Target, a CBS domain-containing protein from Hyphomicrobiales: MRIEKLYPMTSARLMVINVATTPQSAARTLSNPGIGLAVVSETSGKAAGVLSKSDLIRHLTDLEQNASIEKLMSRNIIFCSPSDELQAAWQVMVEHRIQNMPVLGADAKPLGVLDIRDALKVLFEQEQLQEHMLANYIAGIGY

Starting minibinder: GKTRDEIDDEHIRGRMSEEDFARFRARRAERKDLWARFEAAMERAARRGGTDEDQIDIIGNPELAATDQAIAALFRR

This is the structural model for those sequences.
């Protein structure tokens, strides 16, 4: 199953913040239920990094008054594309130990965020569906 | 009523080799067991850390990480 087939589940987890925004504004965004990662974009709309709740917590404990989102964000974006296979994307998440992975389109445009729990749920649902379809095929039933 | 699994088993009984049928049922059972263990671990983690799913460190939790590796092995086969 291609990542694009998870719409609107992936787009529902997308929150984009501008690289010039304040840490306080970013914290409000990351306080939204179901949002585990914010994608940091340039004014052009191109993804420049990612920001987690943990990144913001480190900011607060350092008591740095001039810290910017650009300084707090992770620039090494581990991402997937709409045309990628879901199982392969999930394996990348496990290997890199990430719970949320941006879905990026052309020119690094943020399209969504893949949550590892959603990925697992869809993979298990797909496996169950394939089991059912195989049973129907063997029985000569179209359902 | 019958479950979907019971219906599927009735559909394929006698139409698949006993070895193939046993593998089909074993894979289904493994998938269900892994999912049930994952959900139970999520519930335990939520009780310890509250109800905000974004606060649960799935990768850093040894129980959840072991479950993820077992699931990865299932899908590689």

All structures and binding effects below were predicted by computation, and none was measured experimentally.

## Trial 1: Ile71Leu

Ile71, in the binder's third helix, lay against target Trp90, Leu120 and Phe124. Introducing Ile71Leu was predicted to leave binding intact, and the starting sequence remained the working design. Leucine touched only Trp90, but its similar hydrophobic bulk may have sufficed.

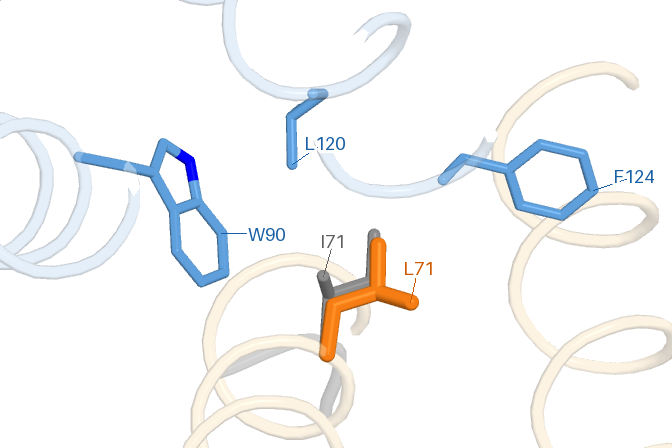
Ile71Leu beside target Trp90, Leu120 and Phe124, with the old side chain gray, the new one orange and target residues blue. These views use one predicted model apiece and draw its polar contacts as dashes; the text goes by what most predictions agree on, which may be fewer bonds.

## Trial 2: Ile59Phe

Binder loop residue Ile59 contacted target Arg97 and Ile98 and made a backbone hydrogen bond to Gln99. After Ile59Phe, the modelled interface was far more stable, and this variant became the working design. Phenylalanine also packed against target Val94, Gln99 and Ile116, while the backbone bond moved to Arg97. The ring's broader coverage probably explained the gain.

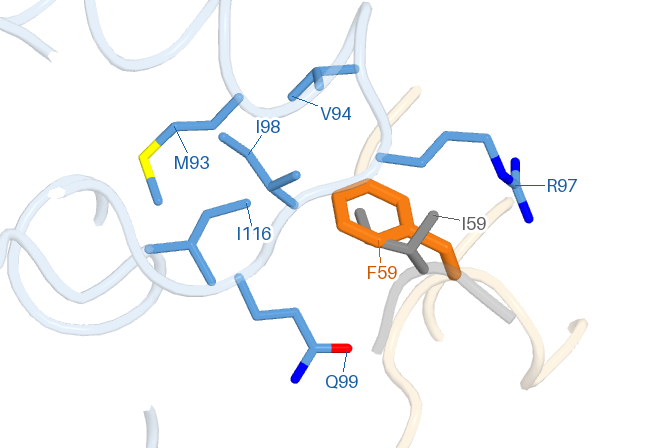
Ile59Phe with target Val94, Arg97, Ile98, Gln99 and Ile116.

## Trial 3: Asp8Trp

Asp8, in the binder's first helix, hydrogen-bonded to target His132 and touched Ala135. Predicted affinity for the Asp8Trp variant fell sharply, and aspartate was retained. The binder could not be placed reliably, so the cause was uncertain, although the large indole may have been hard to accommodate.

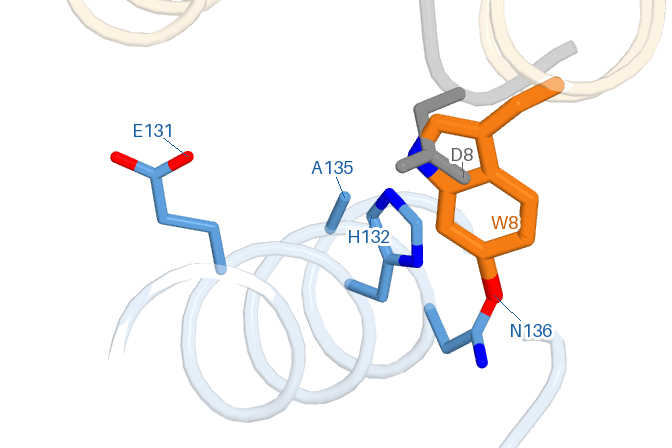
Asp8Trp near target His132, Ala135 and Asn136.

## Trial 4: Arg4Asp and Asp57Tyr

Binder Arg4, in the first helix, rested on target His132, while the binder's loop residue Asp57 grazed target Gln99. The pair appeared to leave computed affinity much lower and was dropped. Tyrosine contacted target Gln99 and Ile116, but the short aspartate found no stable partner. Losing the His132 contact may have mattered, though neither substitution was tested alone.

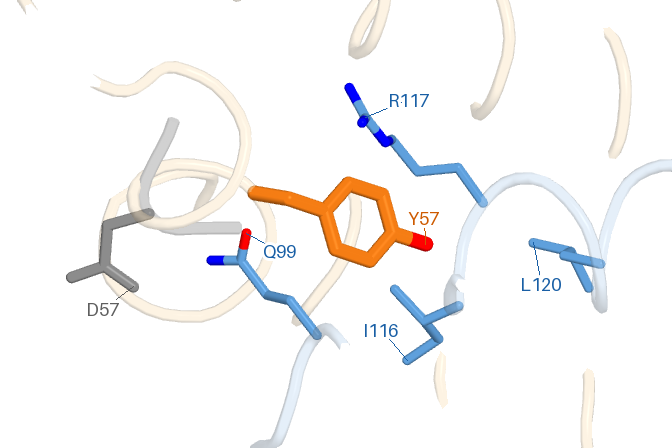
Asp57Tyr near target Gln99 and Ile116.

## Trial 5: Arg27His and Asp57His

Arg27, in the binder's second helix, formed a salt bridge with target Glu127, and binder Asp57 lightly brushed target Gln99. With histidine at both positions, predicted binding deteriorated greatly, and neither was kept. Binder His27 hydrogen-bonded to Glu127 and His57 lay against Gln99, while binder Asp54 lost its bond to the target Gly34 backbone. Trading a salt bridge for a largely neutral contact and disturbing the loop could both have contributed.

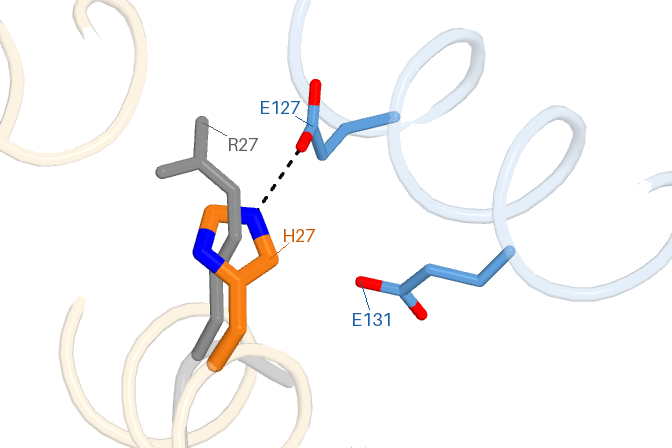
Arg27His with target Glu127 and Glu131.

## Trial 6: Asp54Thr

Binder loop residue Asp54 bonded to the target Gly34 backbone and formed a salt bridge with Arg117, but sat near the target's negatively charged Asp115. The predicted outcome of Asp54Thr was no real change in binding, and the working design stood. Threonine still touched Gly34 and made a backbone hydrogen bond to Arg117. Relief of charge repulsion may have offset the lost salt bridge.

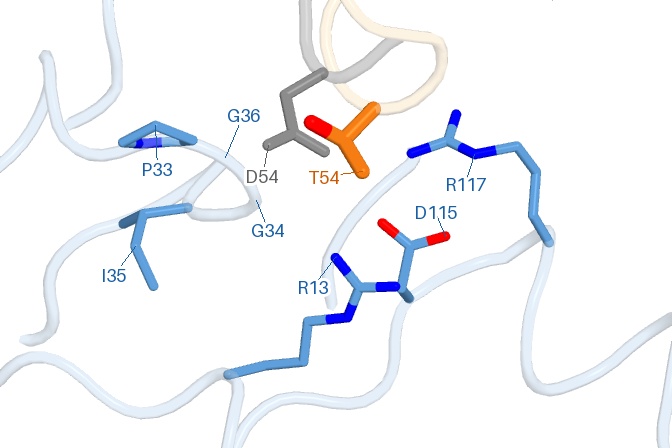
Asp54Thr among target Gly34, Asp115 and Arg117.

## Trial 7: Ile56Val and Asp68Trp

Binder loop residue Ile56 made a backbone hydrogen bond to target Gln99, and third-helix Asp68 scarcely reached target Trp90, Ile116 and Leu120. Introducing both substitutions raised predicted binding, and both entered the working design. Valine preserved the backbone bond, while tryptophan engaged all three hydrophobic target residues plus Val94. Replacing a charge beside this nonpolar patch was a likely benefit, though it was not isolated from Ile56Val.

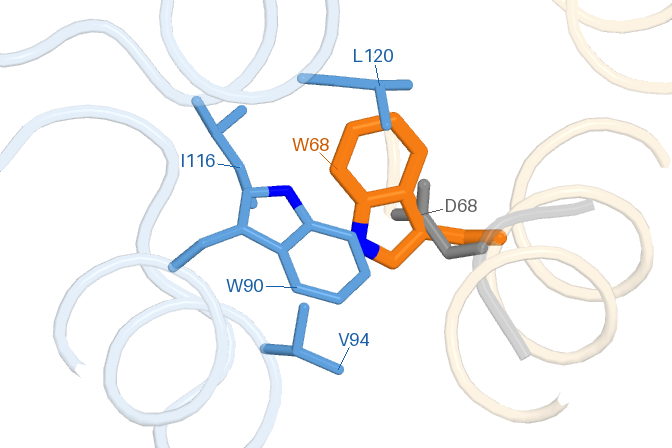
Asp68Trp with target Trp90, Val94, Ile116 and Leu120.

## Trial 8: Arg4Leu and Ile71Leu

Binder Arg4 now hydrogen-bonded to target His132, and binder Ile71 contacted target Trp90, Leu120 and Phe124. With two leucines, the modelled interface was much less stable, and the pair was discarded. Leu4 touched His132 without the hydrogen bond, Leu71 retained only Leu120, and binder Arg27 lost its salt bridge. The earlier tolerance of Ile71Leu pointed toward position 4, although the surrounding design had since changed.

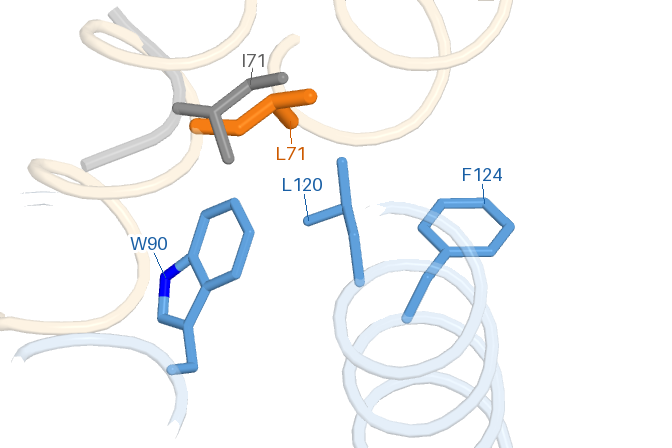
Ile71Leu with target Trp90, Leu120 and Phe124.

## Trial 9: Ala72Tyr

Ala72, in the binder's third helix, touched only target Trp90. Predicted affinity for the Ala72Tyr variant stayed about the same, so alanine remained. Tyrosine added contacts with target Gln91, Val94 and Glu95, hydrogen-bonding to the last. Binder Leu74 meanwhile lost contact with target Phe124, possibly cancelling any benefit.

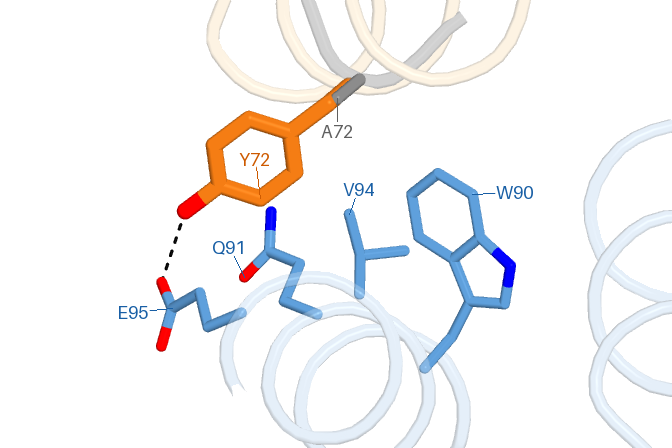
Ala72Tyr with target Trp90, Gln91, Val94 and Glu95.

## Trial 10: Ala72Val

Ala72Val put a branched side chain where the same binder alanine met target Trp90. It seemed to leave computed affinity where it was and was not adopted. Valine also reached target Val94, suggesting again that extra contact from this position added little.

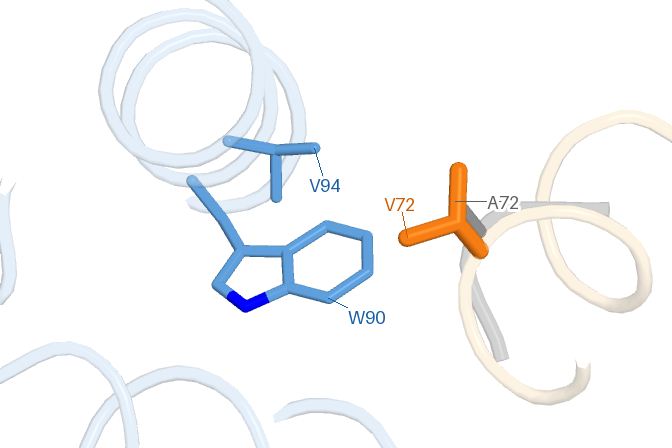
Ala72Val beside target Trp90 and Val94.

## Trial 11: Phe24Asn and Asp54Ile

Phe24, in the binder's second helix, lay against target Glu131 and Leu134. Binder Asp54 bonded to target Gly34 and formed salt bridges with target Arg13 and Arg117. Predicted binding deteriorated severely when both were replaced, and the variant was set aside. No reliable binding arrangement emerged. Lost aromatic packing or lost polar bonds could have been responsible, although threonine had been tolerated at position 54.

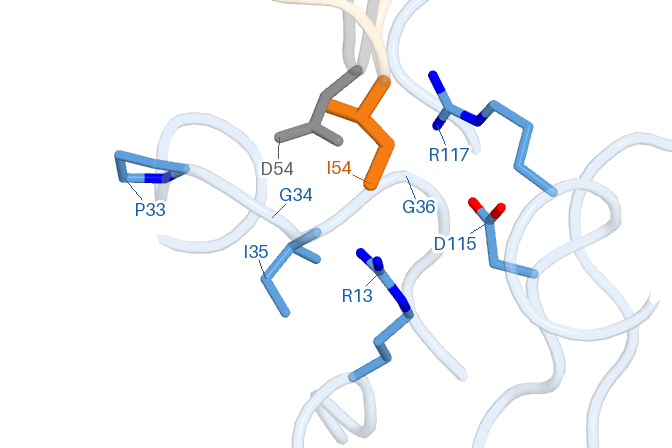
Asp54Ile near target Arg13, Gly34, Asp115 and Arg117.

## Trial 12: Trp68Met and Leu74Phe

In the binder's third helix, Trp68 covered target Trp90, Val94, Ile116 and Leu120, while Leu74 touched target Phe124. The outcome was a predicted gain in binding, and both substitutions joined the working design. Methionine kept all of tryptophan's partners except Leu120, which binder Phe38 now contacted, and Phe74 reached target Glu127 as well as Phe124. A flexible side chain at 68 and a broader one at 74 may have fitted better, but their contributions were not separated.

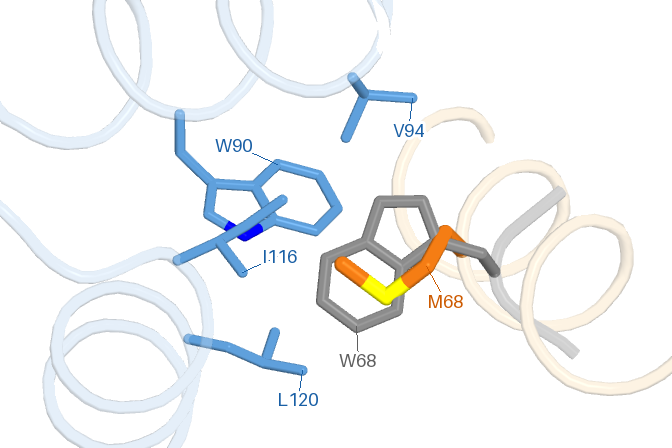
Trp68Met with target Trp90, Val94, Ile116 and Leu120.

## Trial 13: Asp8Tyr and Phe59Glu

Binder Asp8 hydrogen-bonded to target His132, and binder Phe59 spanned target Val94, Arg97, Ile98, Gln99 and Ile116. Introducing the pair was predicted to leave binding about level, and the working design was unchanged. Tyrosine rested on target His132 and Ala135, while glutamate contacted only Arg97, forming a salt bridge. That charge pairing, or the tyrosine, may have compensated for the lost phenylalanine packing.

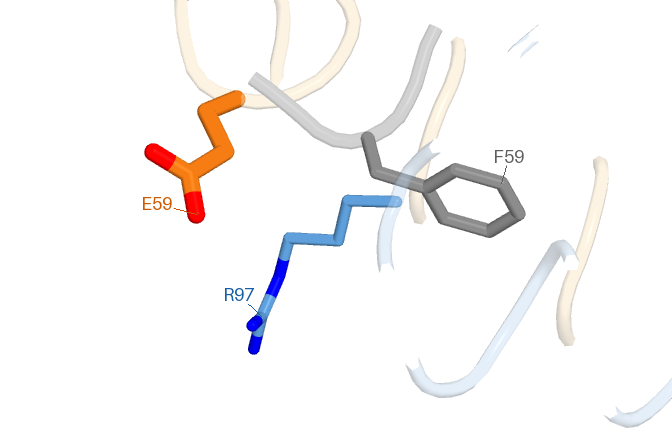
Phe59Glu beside target Arg97, with the old binder superimposed on the new pose.

## Trial 14: Arg31Gln and Ala72Ile

Arg31, in the binder's second helix, lay along target Phe124, Glu127 and Gln128 and formed a salt bridge with Glu131. Binder Ala72 touched target Trp90 and made a backbone bond to Gln91. After both substitutions, the modelled interface was less stable, and neither was retained. Glutamine kept only Phe124 and Gln128, while isoleucine contacted target Trp90 and Val94. Because position 72 had accepted larger residues, the missing salt bridge seemed the likelier cause.

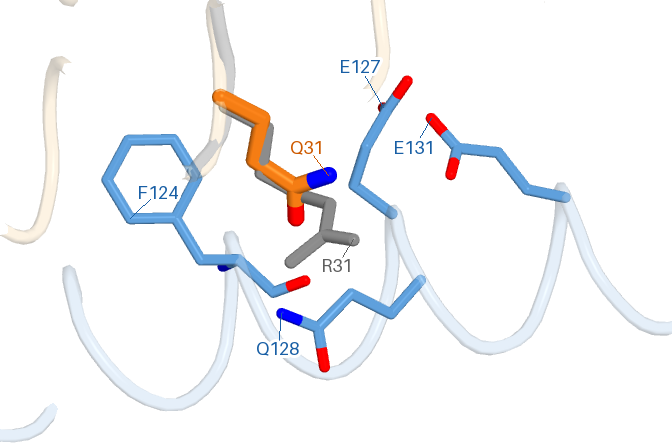
Arg31Gln with target Phe124, Glu127, Gln128 and Glu131.

## Trial 15: Ile58Asp and Phe59Tyr

Binder loop residue Ile58 contacted target Gln99 and Arg117, with a backbone bond to Gln99, while its neighbour Phe59 covered the patch around target Ile98. Predicted affinity for the double variant dropped steeply, and it was rejected. The binder shifted, neither new residue held a lasting contact, and binder Gln55 and Val56 lost their hydrogen bonds to the target. A charge at position 58 may have unseated the loop, though the tyrosine hydroxyl could also have contributed.

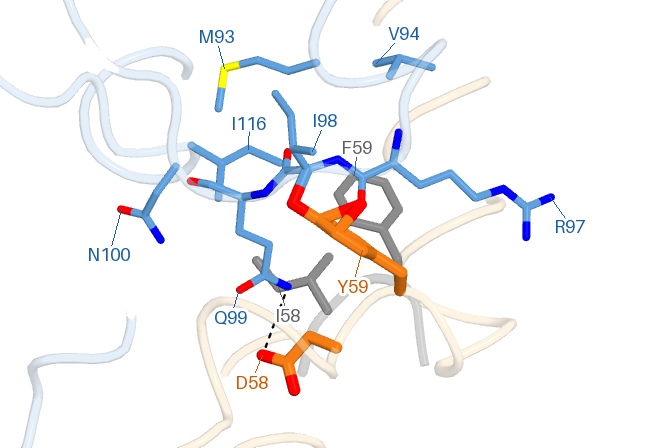
Ile58Asp and Phe59Tyr near target Val94, Arg97, Ile98, Gln99 and Ile116.

## Trial 16: Ile71Phe and Phe75His

In the binder's third helix, Ile71 and Phe75 both contacted target Trp90, Leu120 and Phe124, with Phe75 also reaching target Gln87 and Leu123. The substitutions appeared to leave computed affinity lower and were not kept. Neither new residue touched Phe124, nor did binder Phe74, and histidine also lost Leu120. Poorer coverage of this hydrophobic surface was the probable cost.

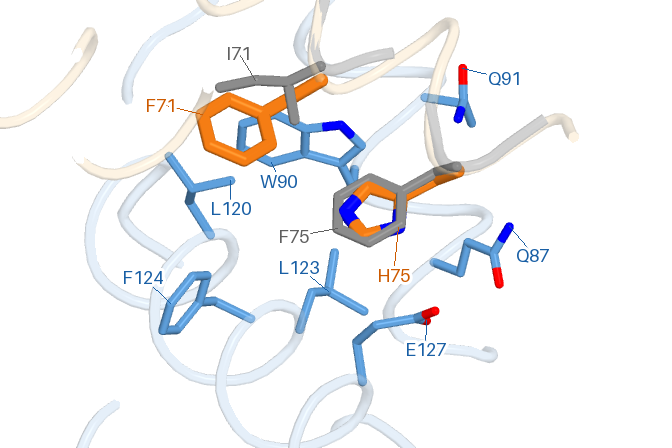
Ile71Phe and Phe75His with target Gln87, Trp90, Leu120, Leu123 and Phe124.

## Trial 17: Ile58Lys and Met68Leu

Binder Ile58 engaged target Gln99 and Arg117, and binder Met68 touched target Trp90, Val94 and Ile116. Predicted binding deteriorated with this pair, so the working design stood. Lysine only skimmed Gln99, leucine lost Ile116, and binder Gln55 and Val56 again lost their hydrogen bonds. The resemblance to trial 15 suggested that charge suited position 58 poorly, although neither trial isolated it.

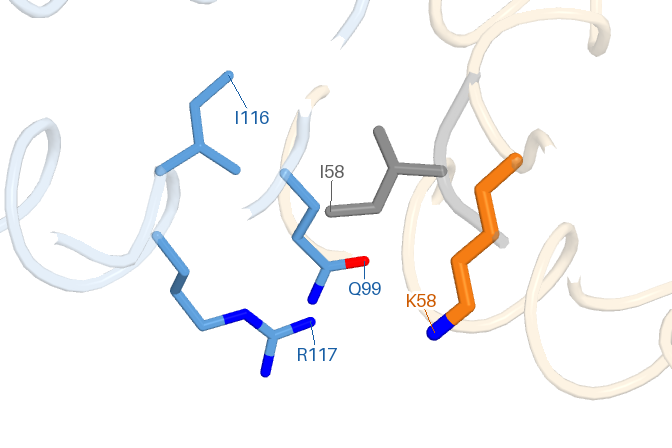
Ile58Lys near target Gln99, Ile116 and Arg117.

## Trial 18: His11Arg and Ile12Leu

In the binder's first helix, His11 contacted target Ala135, Ala139 and Ile141 and hydrogen-bonded to Asn136, while Ile12 touched target Ala135. The predicted outcome was essentially unchanged binding, and neither substitution was adopted. Arginine kept the hydrogen bond but lost Ile141, and leucine gained target Ile138, perhaps an even exchange.

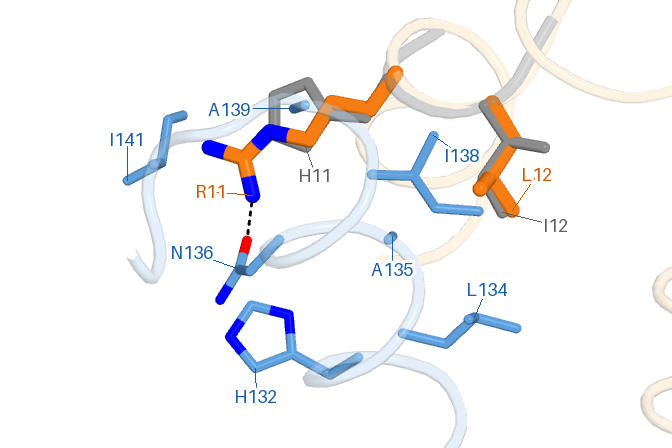
His11Arg and Ile12Leu with target Ala135, Asn136, Ile138, Ala139 and Ile141.

## Trial 19: Asp8Tyr and His11Ile

Binder Asp8 and His11 hydrogen-bonded to target His132 and Asn136, respectively. Introducing Asp8Tyr with His11Ile was predicted to preserve binding, and the working design was retained. Isoleucine touched only target Ala139, but tyrosine took over the bond to Asn136 and binder Arg15 gained one to the Ala139 backbone. These may have balanced the bonds lost at His132.

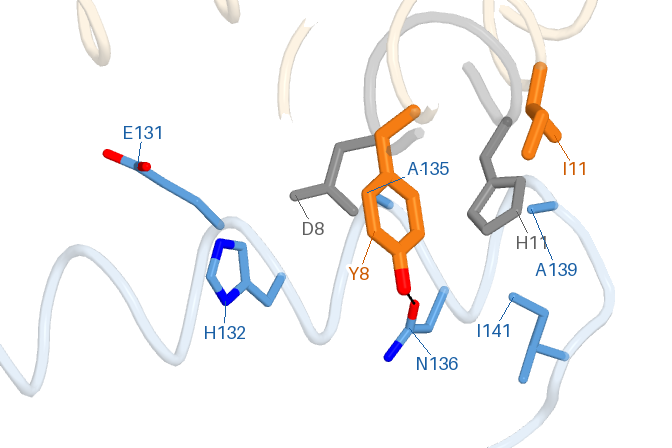
Asp8Tyr and His11Ile with target His132, Ala135, Asn136 and Ala139.

## Final design

The variant from trial 12 ranked highest, with predicted binding far better than that of the starting design and a confidently modelled interface. It differed from the start by Ile56Val, Ile59Phe, Asp68Met and Leu74Phe.

Final sequence: GKTRDEIDDEHIRGRMSEEDFARFRARRAERKDLWARFEAAMERAARRGGTDEDQVDIFGNPELAATMQAIAAFFRR

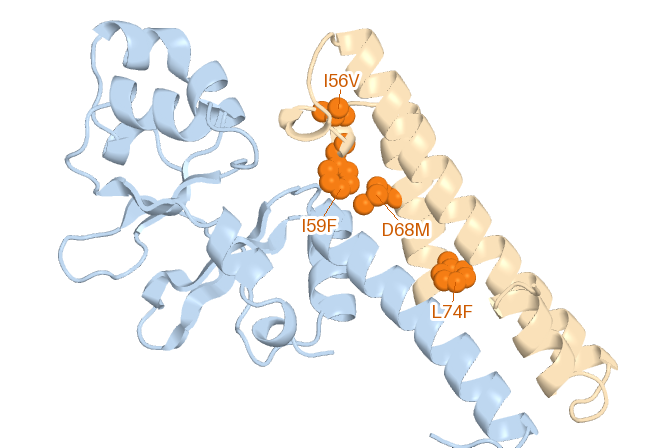
The final complex, with the target pale blue, the binder pale orange and side chains that differ from the start as orange spheres.

## What the predictions favored

The predictions favored hydrophobic coverage of target Trp90, Val94, Ile116, Leu120 and Phe124, supplied by binder Met68, Ile71, Phe74 and Phe75 alongside the untested Trp35 and Phe38. In the binder loop, they favored isoleucine at 58, backbone bonds from positions 56 and 58 to target Gln99, and phenylalanine at 59. That phenylalanine gave the only gain traceable to one substitution, although glutamate was tolerated there together with Asp8Tyr.

Around this core, the preferred designs kept binder Arg27 and Arg31 opposite target Glu127 and Glu131, Arg4 against target His132, Phe24 against target Leu134, and a small polar residue at 54. Binder positions 11, 12 and 72 accepted substitutions without predicted benefit, and position 8 accepted tyrosine in two paired trials.

The predictions argued against tryptophan at binder position 8. On the less direct evidence of paired substitutions, they also disfavored a charge at 58, removal of those three arginines, Phe24Asn combined with Asp54Ile, and third-helix changes that gave up contact with target Phe124.